The target is ribosomal RNA small subunit methyltransferase G from Betaproteobacteria.

Target sequence: MSQDVLTSGLRALGLQLSDEQVSLLLDYLALLQKWNKVYNLTAVRDPAEMMTYHLLDSLAAIGPLLRQTGGQPVKLLDVGSGGGLPGVVIAITCPQIDVTCVDTVGKKAAFIQQAAAALKLPNLRGVHARVESLRAEEGAGFDVVCSRAFASLVDFTAWSSPALKPGAVWMAMKGKHPSEEIAALPASVAVFHVEQLVVPGLDAERCIVWLRPSPSV

Starting minibinder sequence: MSGFTPREREILEDFIEFSRDFVIVFRREVRSGFTARPLGLTMEEFKEHFRNLYRDAARQFIEKLAGEMSPELRERLRRLFEEYLRQMQ

Predicted structure:
Amino acid sequence: MSQDVLTSGLRALGLQLSDEQVSLLLDYLALLQKWNKVYNLTAVRDPAEMMTYHLLDSLAAIGPLLRQTGGQPVKLLDVGSGGGLPGVVIAITCPQIDVTCVDTVGKKAAFIQQAAAALKLPNLRGVHARVESLRAEEGAGFDVVCSRAFASLVDFTAWSSPALKPGAVWMAMKGKHPSEEIAALPASVAVFHVEQLVVPGLDAERCIVWLRPSPSV
Amino acid sequence: MSGFTPREREILEDFIEFSRDFVIVFRREVRSGFTARPLGLTMEEFKEHFRNLYRDAARQFIEKLAGEMSPELRERLRRLFEEYLRQMQ
């Protein structure tokens, strides 16, 4: 049963969610499955693989995110979110985080907007744009800019840099430790932590690379 | 009404749900301006940007499911599309 797999995975991740949050995660997965048939939002079509490759994969980042933010209200940008991962999962599990999902693919951005309405998530919005076209107004940028399998670290940080507030960080969700990509980073971008993740039910390597603008630049 | 198959009724209900969700988000974003500002758009430019997103998504919905729709349902969806688009002014 999908709920049993989800609750078992949450326990393995050490996440304590309300019954309502668990229900919203299942509703999100159902919404993704439904609209994937129309819009081809993800190549993953098997419900069991959606549970592991999408939902539990994104949930594994919640603990690290809350540690980095201290559980505080912050603005988060999810770049190239696709069907809303990890952005929608963050919005459900962390109502104090204001989540913007940006994607260049119109139908993917449209799905996020639908999800925000259908799941009644006032802290979620979708944006159809290239990330490099986003503008940080006075005090209006993002505290955390994240991605899952979006681009190389060099491209991700370069394109999204204008969206960062002072003191903001990047959270890059990667598979294997990306030693070559880290080595290619410009001096203006510093990696300050690399964190290995174990995703319940997923036999694959996962990590988060934490980066920030270099203060010496 | 009774001329639609169960599958066609499901498609109709899905299109209505999809469109209502867009109107809900449109109204929220027009009130707040949160999305228009980082895009560097005036509110009128944002509204047109949002309407274009809806137009493209609705077109893809109808095209994807065209083989499962009677001409009556297709025309019904086209009329609904125009009605919902008018709610995003």

All structures and outcomes here are computed rather than measured, with each effect on binding judged by the score a model gives the interface.

## Step 1: F34G

F34G, in the binder's second helix, is far inferior by the score to the starting design, which remains the template. Phe34 rests against target Arg125, whereas glycine keeps no lasting contact. Hydrogen bonds to the backbone of target Arg135 and His128 also disappear, although binder Asp21 gains one to target Gln114. Removing the ring and loosening the backbone probably unsettles this region.

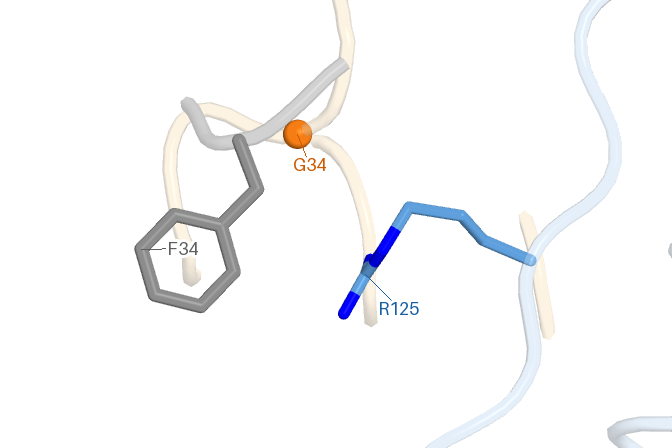
F34G beside target Arg125, with the old side chain gray, the new residue orange and the target's residues blue. Dashes in these pictures mark polar contacts in a single prediction; the text goes by what most predictions agree on, which may be fewer bonds.

## Step 2: L65A

L65A, in the third helix, is also far inferior and is dropped. Leu65 has no stable contact with the target, yet with alanine the binder can no longer be placed reliably. Interface contacts do not explain this; the leucine may support the binder's own fold.

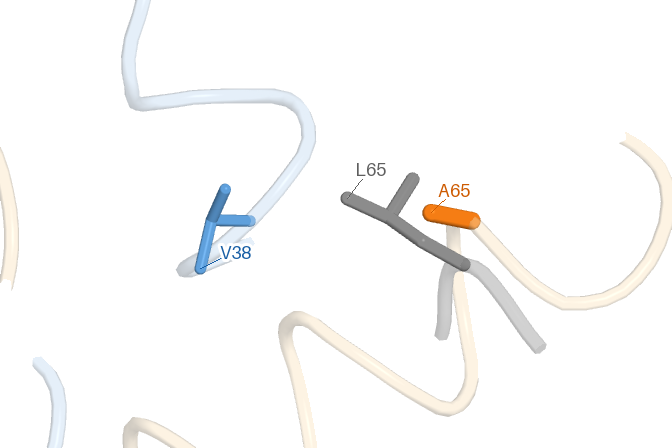
L65A, shown with target Val38.

## Step 3: P38L

P38L, in the second helix, is far superior by the score and becomes the template. Leucine keeps proline's backbone hydrogen bond with target Arg135 and adds packing against target Leu134 and Phe142. Elsewhere, binder Asp21 gains a hydrogen bond to target Gln114, and binder Arg28 no longer lies close to the like charge of target Arg125. Covering a hydrophobic patch is the likely main benefit.

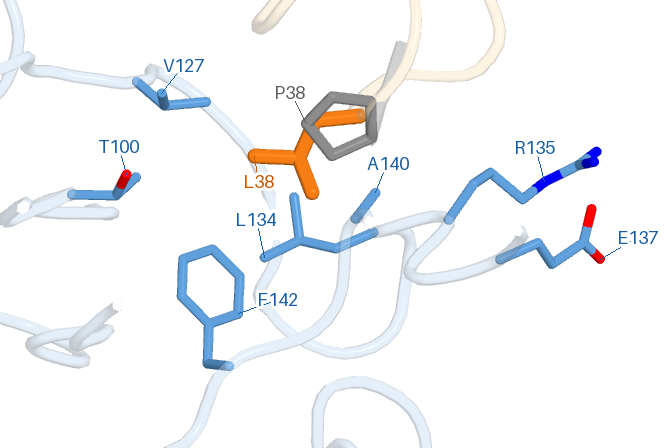
P38L among target residues including Leu134, Arg135 and Phe142.

## Step 4: F61V

The third-helix substitution F61V scores about level with the template and is not kept. Valine retains phenylalanine's contacts with target Trp35 and Val38 and adds Tyr39. However, the binder's first helix loses a salt bridge, a hydrogen bond and its own contact with that tyrosine, so gains and losses may cancel.

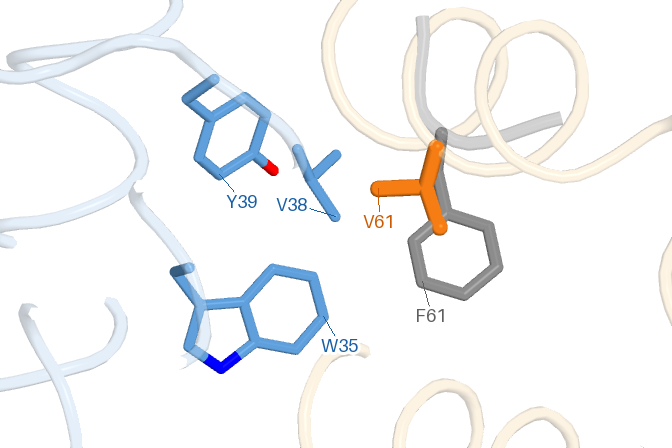
F61V with target Trp35, Val38 and Tyr39.

## Step 5: F22L

F22L, in the first helix, is superior by the score and joins P38L in the template. Phe22 lies against target Ala110, while leucine meets target Gln114. Binder Phe18 now reaches both of those residues, and binder Glu29 adds packing against target Arg125. A smaller side chain here may let its neighbors settle closer.

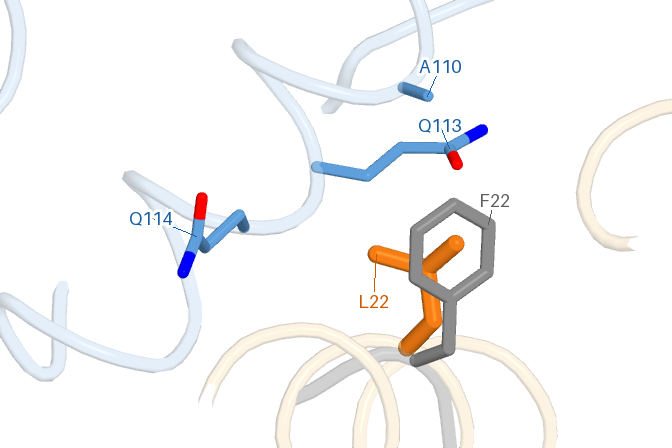
F22L with target Ala110, Gln113 and Gln114.

## Step 6: F34W

F34W leaves the score essentially unchanged, so Phe34 stays. Tryptophan still covers target Arg125 and extends to target Lys75 and Phe142, while binder Thr35 gains a hydrogen bond to that arginine. One aromatic ring appears sufficient here, and extra contacts need not raise predicted affinity.

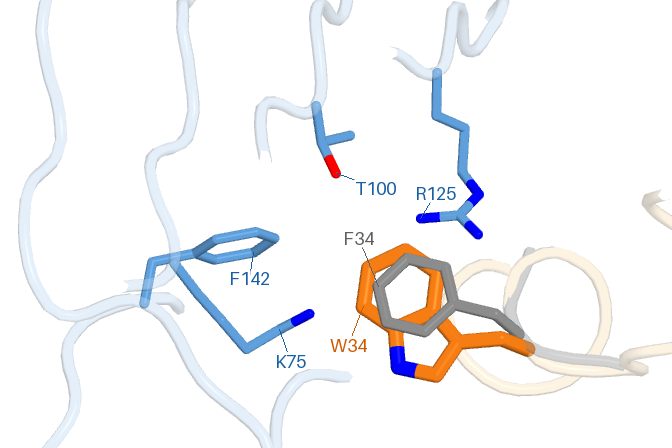
F34W with target Lys75, Thr100, Arg125 and Phe142.

## Step 7: E29D

E29D, in the first helix, is comparable to the template and is set aside. Glu29 forms a salt bridge with target Arg125, which the shorter aspartate hardly reaches. Binder Arg28 also ends up near that positive charge and loses its hydrogen bond to target Leu121. The salt bridge seems to contribute little overall.

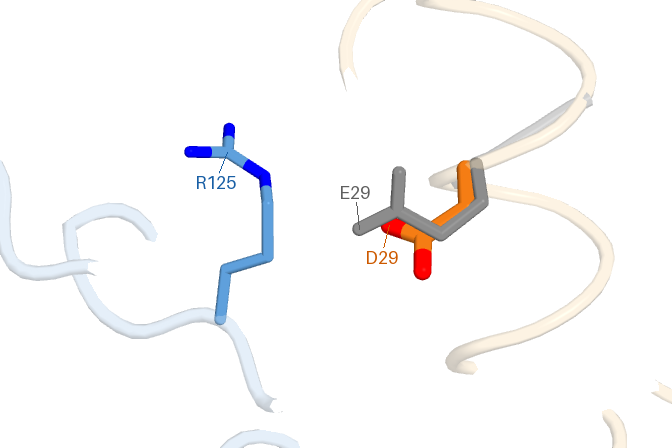
E29D beside target Arg125.

## Step 8: R37A

R37A, in the second helix, makes no appreciable difference to the score and is not adopted. Arginine and alanine both only graze target Arg135, consistent with a position on the margin of the interface.

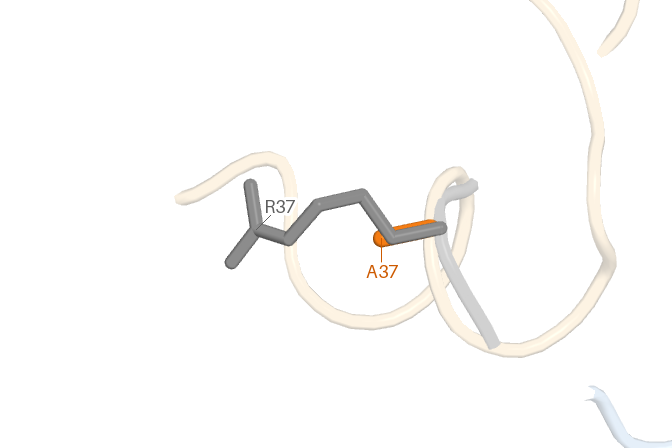
R37A, with no target residue near enough to draw.

## Step 9: E17D

By the score, the first-helix substitution E17D is neutral, and the template keeps Glu17. Shortening the side chain breaks its salt bridge with target Lys34, leaving only a glancing contact with target Gln114. Surface ion pairs compete with water and often yield little, which may apply here.

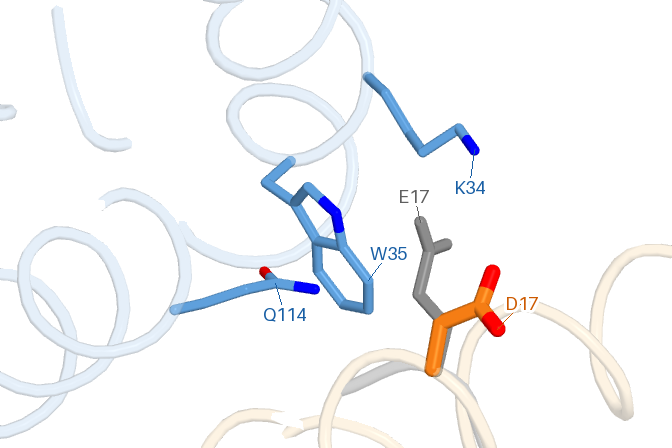
E17D with target Lys34, Trp35 and Gln114.

## Step 10: F18R

F18R, in the first helix, is far inferior to the template and is discarded. Like phenylalanine, arginine contacts target Trp35, Tyr39, Ala110 and Gln114, and it adds hydrogen bonds to the tyrosine and glutamine. Meanwhile, binder Arg28 loses its bond to target Leu121, and binder Phe61 leaves target Val38. The new bonds probably cannot repay the cost of burying a charge in a largely nonpolar site.

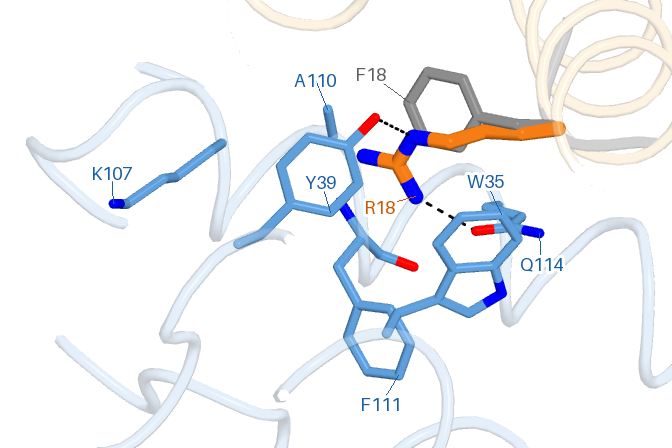
F18R among target residues including Trp35, Tyr39, Ala110 and Gln114.

## Step 11: L38M

L38M roughly matches the template's score, so leucine remains. Methionine preserves the backbone bond to target Arg135 and the packing against target Leu134 and Phe142. It also reaches target Thr100, while binder Thr35 bonds to target Arg125. Either hydrophobic side chain seems to cover the patch adequately.

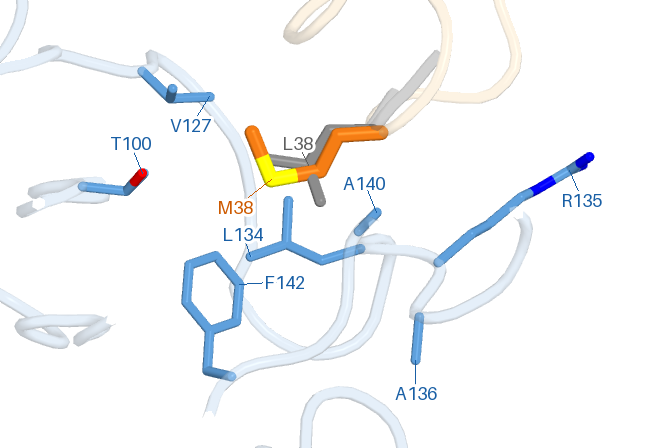
L38M among target residues including Thr100, Leu134, Arg135 and Phe142.

## Step 12: L22H

L22H is neither superior nor inferior by the score and is not carried forward. Histidine keeps leucine's contact with target Gln114, adds target Gln113 and Ala110, and hydrogen-bonds to the alanine's backbone, while binder Phe18 loses contact with that alanine. Leucine and histidine are both smaller than phenylalanine, suggesting that size matters more than polarity here.

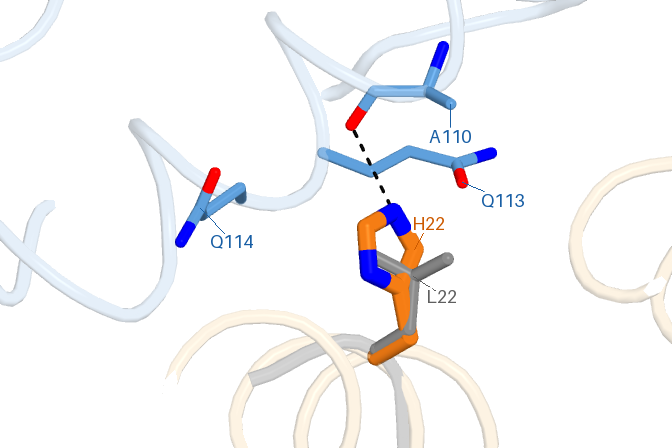
L22H with target Ala110, Gln113 and Gln114.

## Step 13: A58L

With A58L, in the third helix, the score holds steady and the template is unchanged. Both side chains merely brush target Tyr39. Binder Leu22 gains contact with target Gln113, but the added bulk itself apparently finds no useful surface.

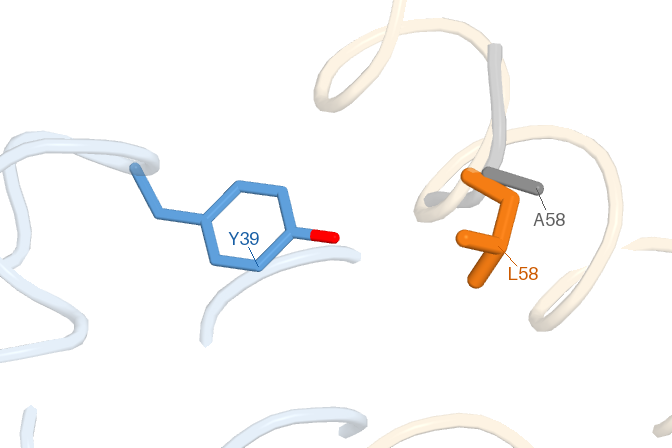
A58L beside target Tyr39.

## Step 14: A57V

The adjacent substitution A57V scores on a par with the template and is left out. Valine keeps alanine's backbone hydrogen bond to target Tyr39 and adds packing against target Tyr39, Lys107 and Ala110. Binder Leu22 shifts from target Gln114 to Gln113, and binder His49 loses packing against target His128, possibly offsetting the gain.

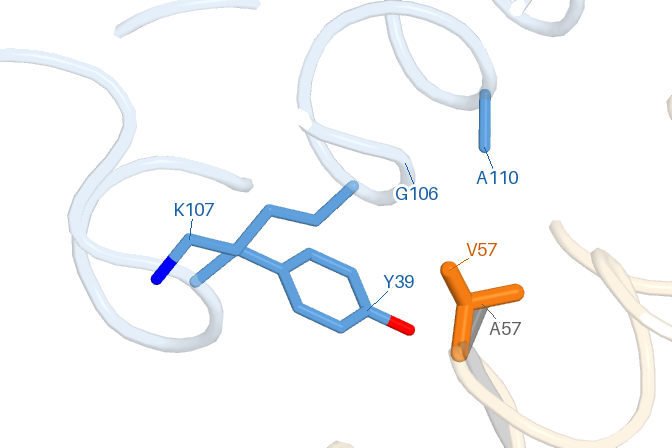
A57V with target Tyr39, Gly106, Lys107 and Ala110.

## Step 15: F50H

F50H, in the third helix, is about equivalent by the score, and Phe50 is retained. Phenylalanine leans on target Gln113, which histidine scarcely meets. This contact therefore looks dispensable.

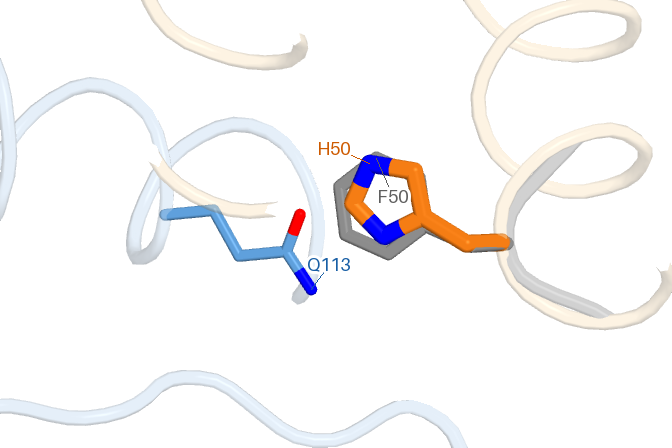
F50H beside target Gln113.

## Step 16: L53D

L53D, also in the third helix, hardly alters the score and is not taken up. Leu53 spans target Gly106, Ala110 and His128. Aspartate touches only the histidine but forms a hydrogen bond with it, which may compensate for the lost nonpolar contact.

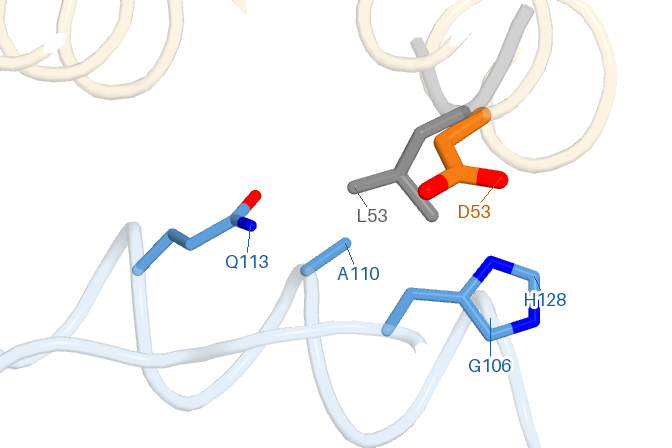
L53D with target Gly106, Ala110, Gln113 and His128.

## Step 17: R28Q

R28Q, in the first helix, scores much like the template, which keeps arginine. Arg28 hydrogen-bonds to the backbone of target Leu121 and Leu124, whereas glutamine makes no persistent contact. Those bonds may only just repay the cost of immobilizing a long side chain.

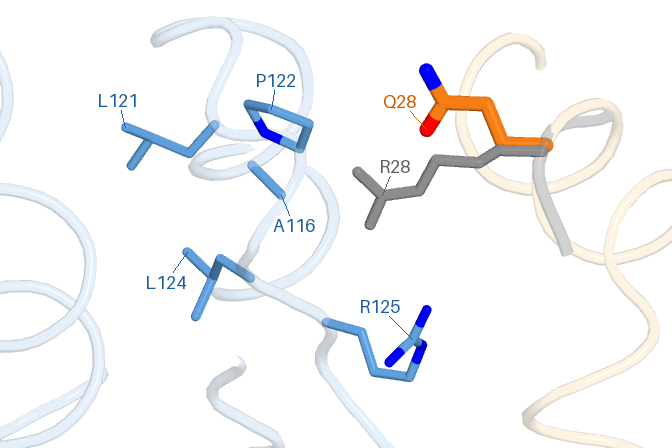
R28Q among target residues including Leu121, Leu124 and Arg125.

## Step 18: L53F

L53F is inferior by the score, so Leu53 stays. The ring keeps leucine's partners and adds target Ala109 and Gln113, but packing is lost between binder Leu22 and target Gln114, and between binder His49 and target His128. Since the smaller aspartate is tolerated, crowding is a plausible cause.

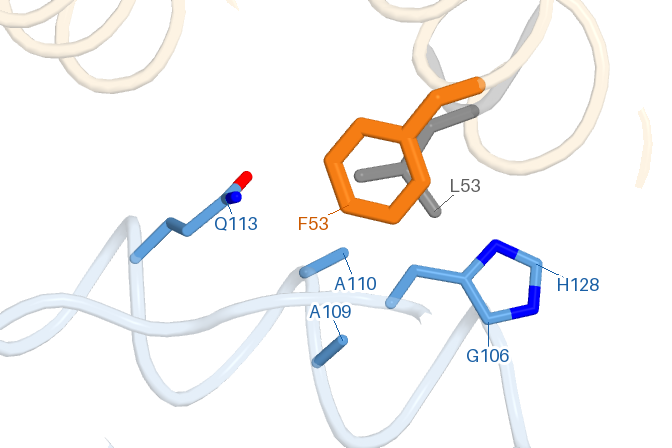
L53F with target Gly106, Ala109, Ala110, Gln113 and His128.

## What the predictions favor

The best design carries F22L and P38L. It is far superior by the score to the starting design, and its interface is predicted with confidence.

Final sequence: MSGFTPREREILEDFIEFSRDLVIVFRREVRSGFTARLLGLTMEEFKEHFRNLYRDAARQFIEKLAGEMSPELRERLRRLFEEYLRQMQ

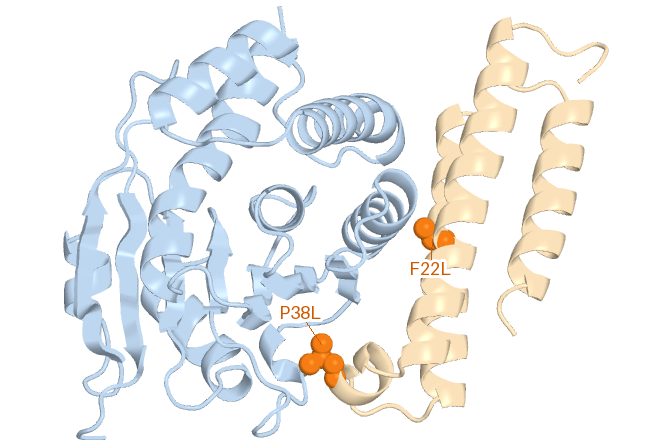
The final complex, with the target pale blue, the binder pale orange and the side chains from F22L and P38L as orange spheres.

The predictions favor hydrophobic anchors on the binder: phenylalanine at position 18 against target Trp35 and Tyr39, an aromatic ring at 34 over target Arg125, and leucine or methionine at 38 against target Leu134 and Phe142. Binder positions 22 and 53, facing the target helix that carries Ala110, do best with medium-sized side chains, either leucine or a polar residue that finds a hydrogen bond.

The predictions disfavor arginine at binder position 18, glycine at 34, phenylalanine at 22 or 53, and trimming binder Leu65 to alanine. The salt bridges and hydrogen bonds of binder Glu17, Arg28 and Glu29 can be given up one residue at a time with little predicted cost. Against this target, matching each side chain's size and chemistry to its site appears to matter more than accumulating contacts.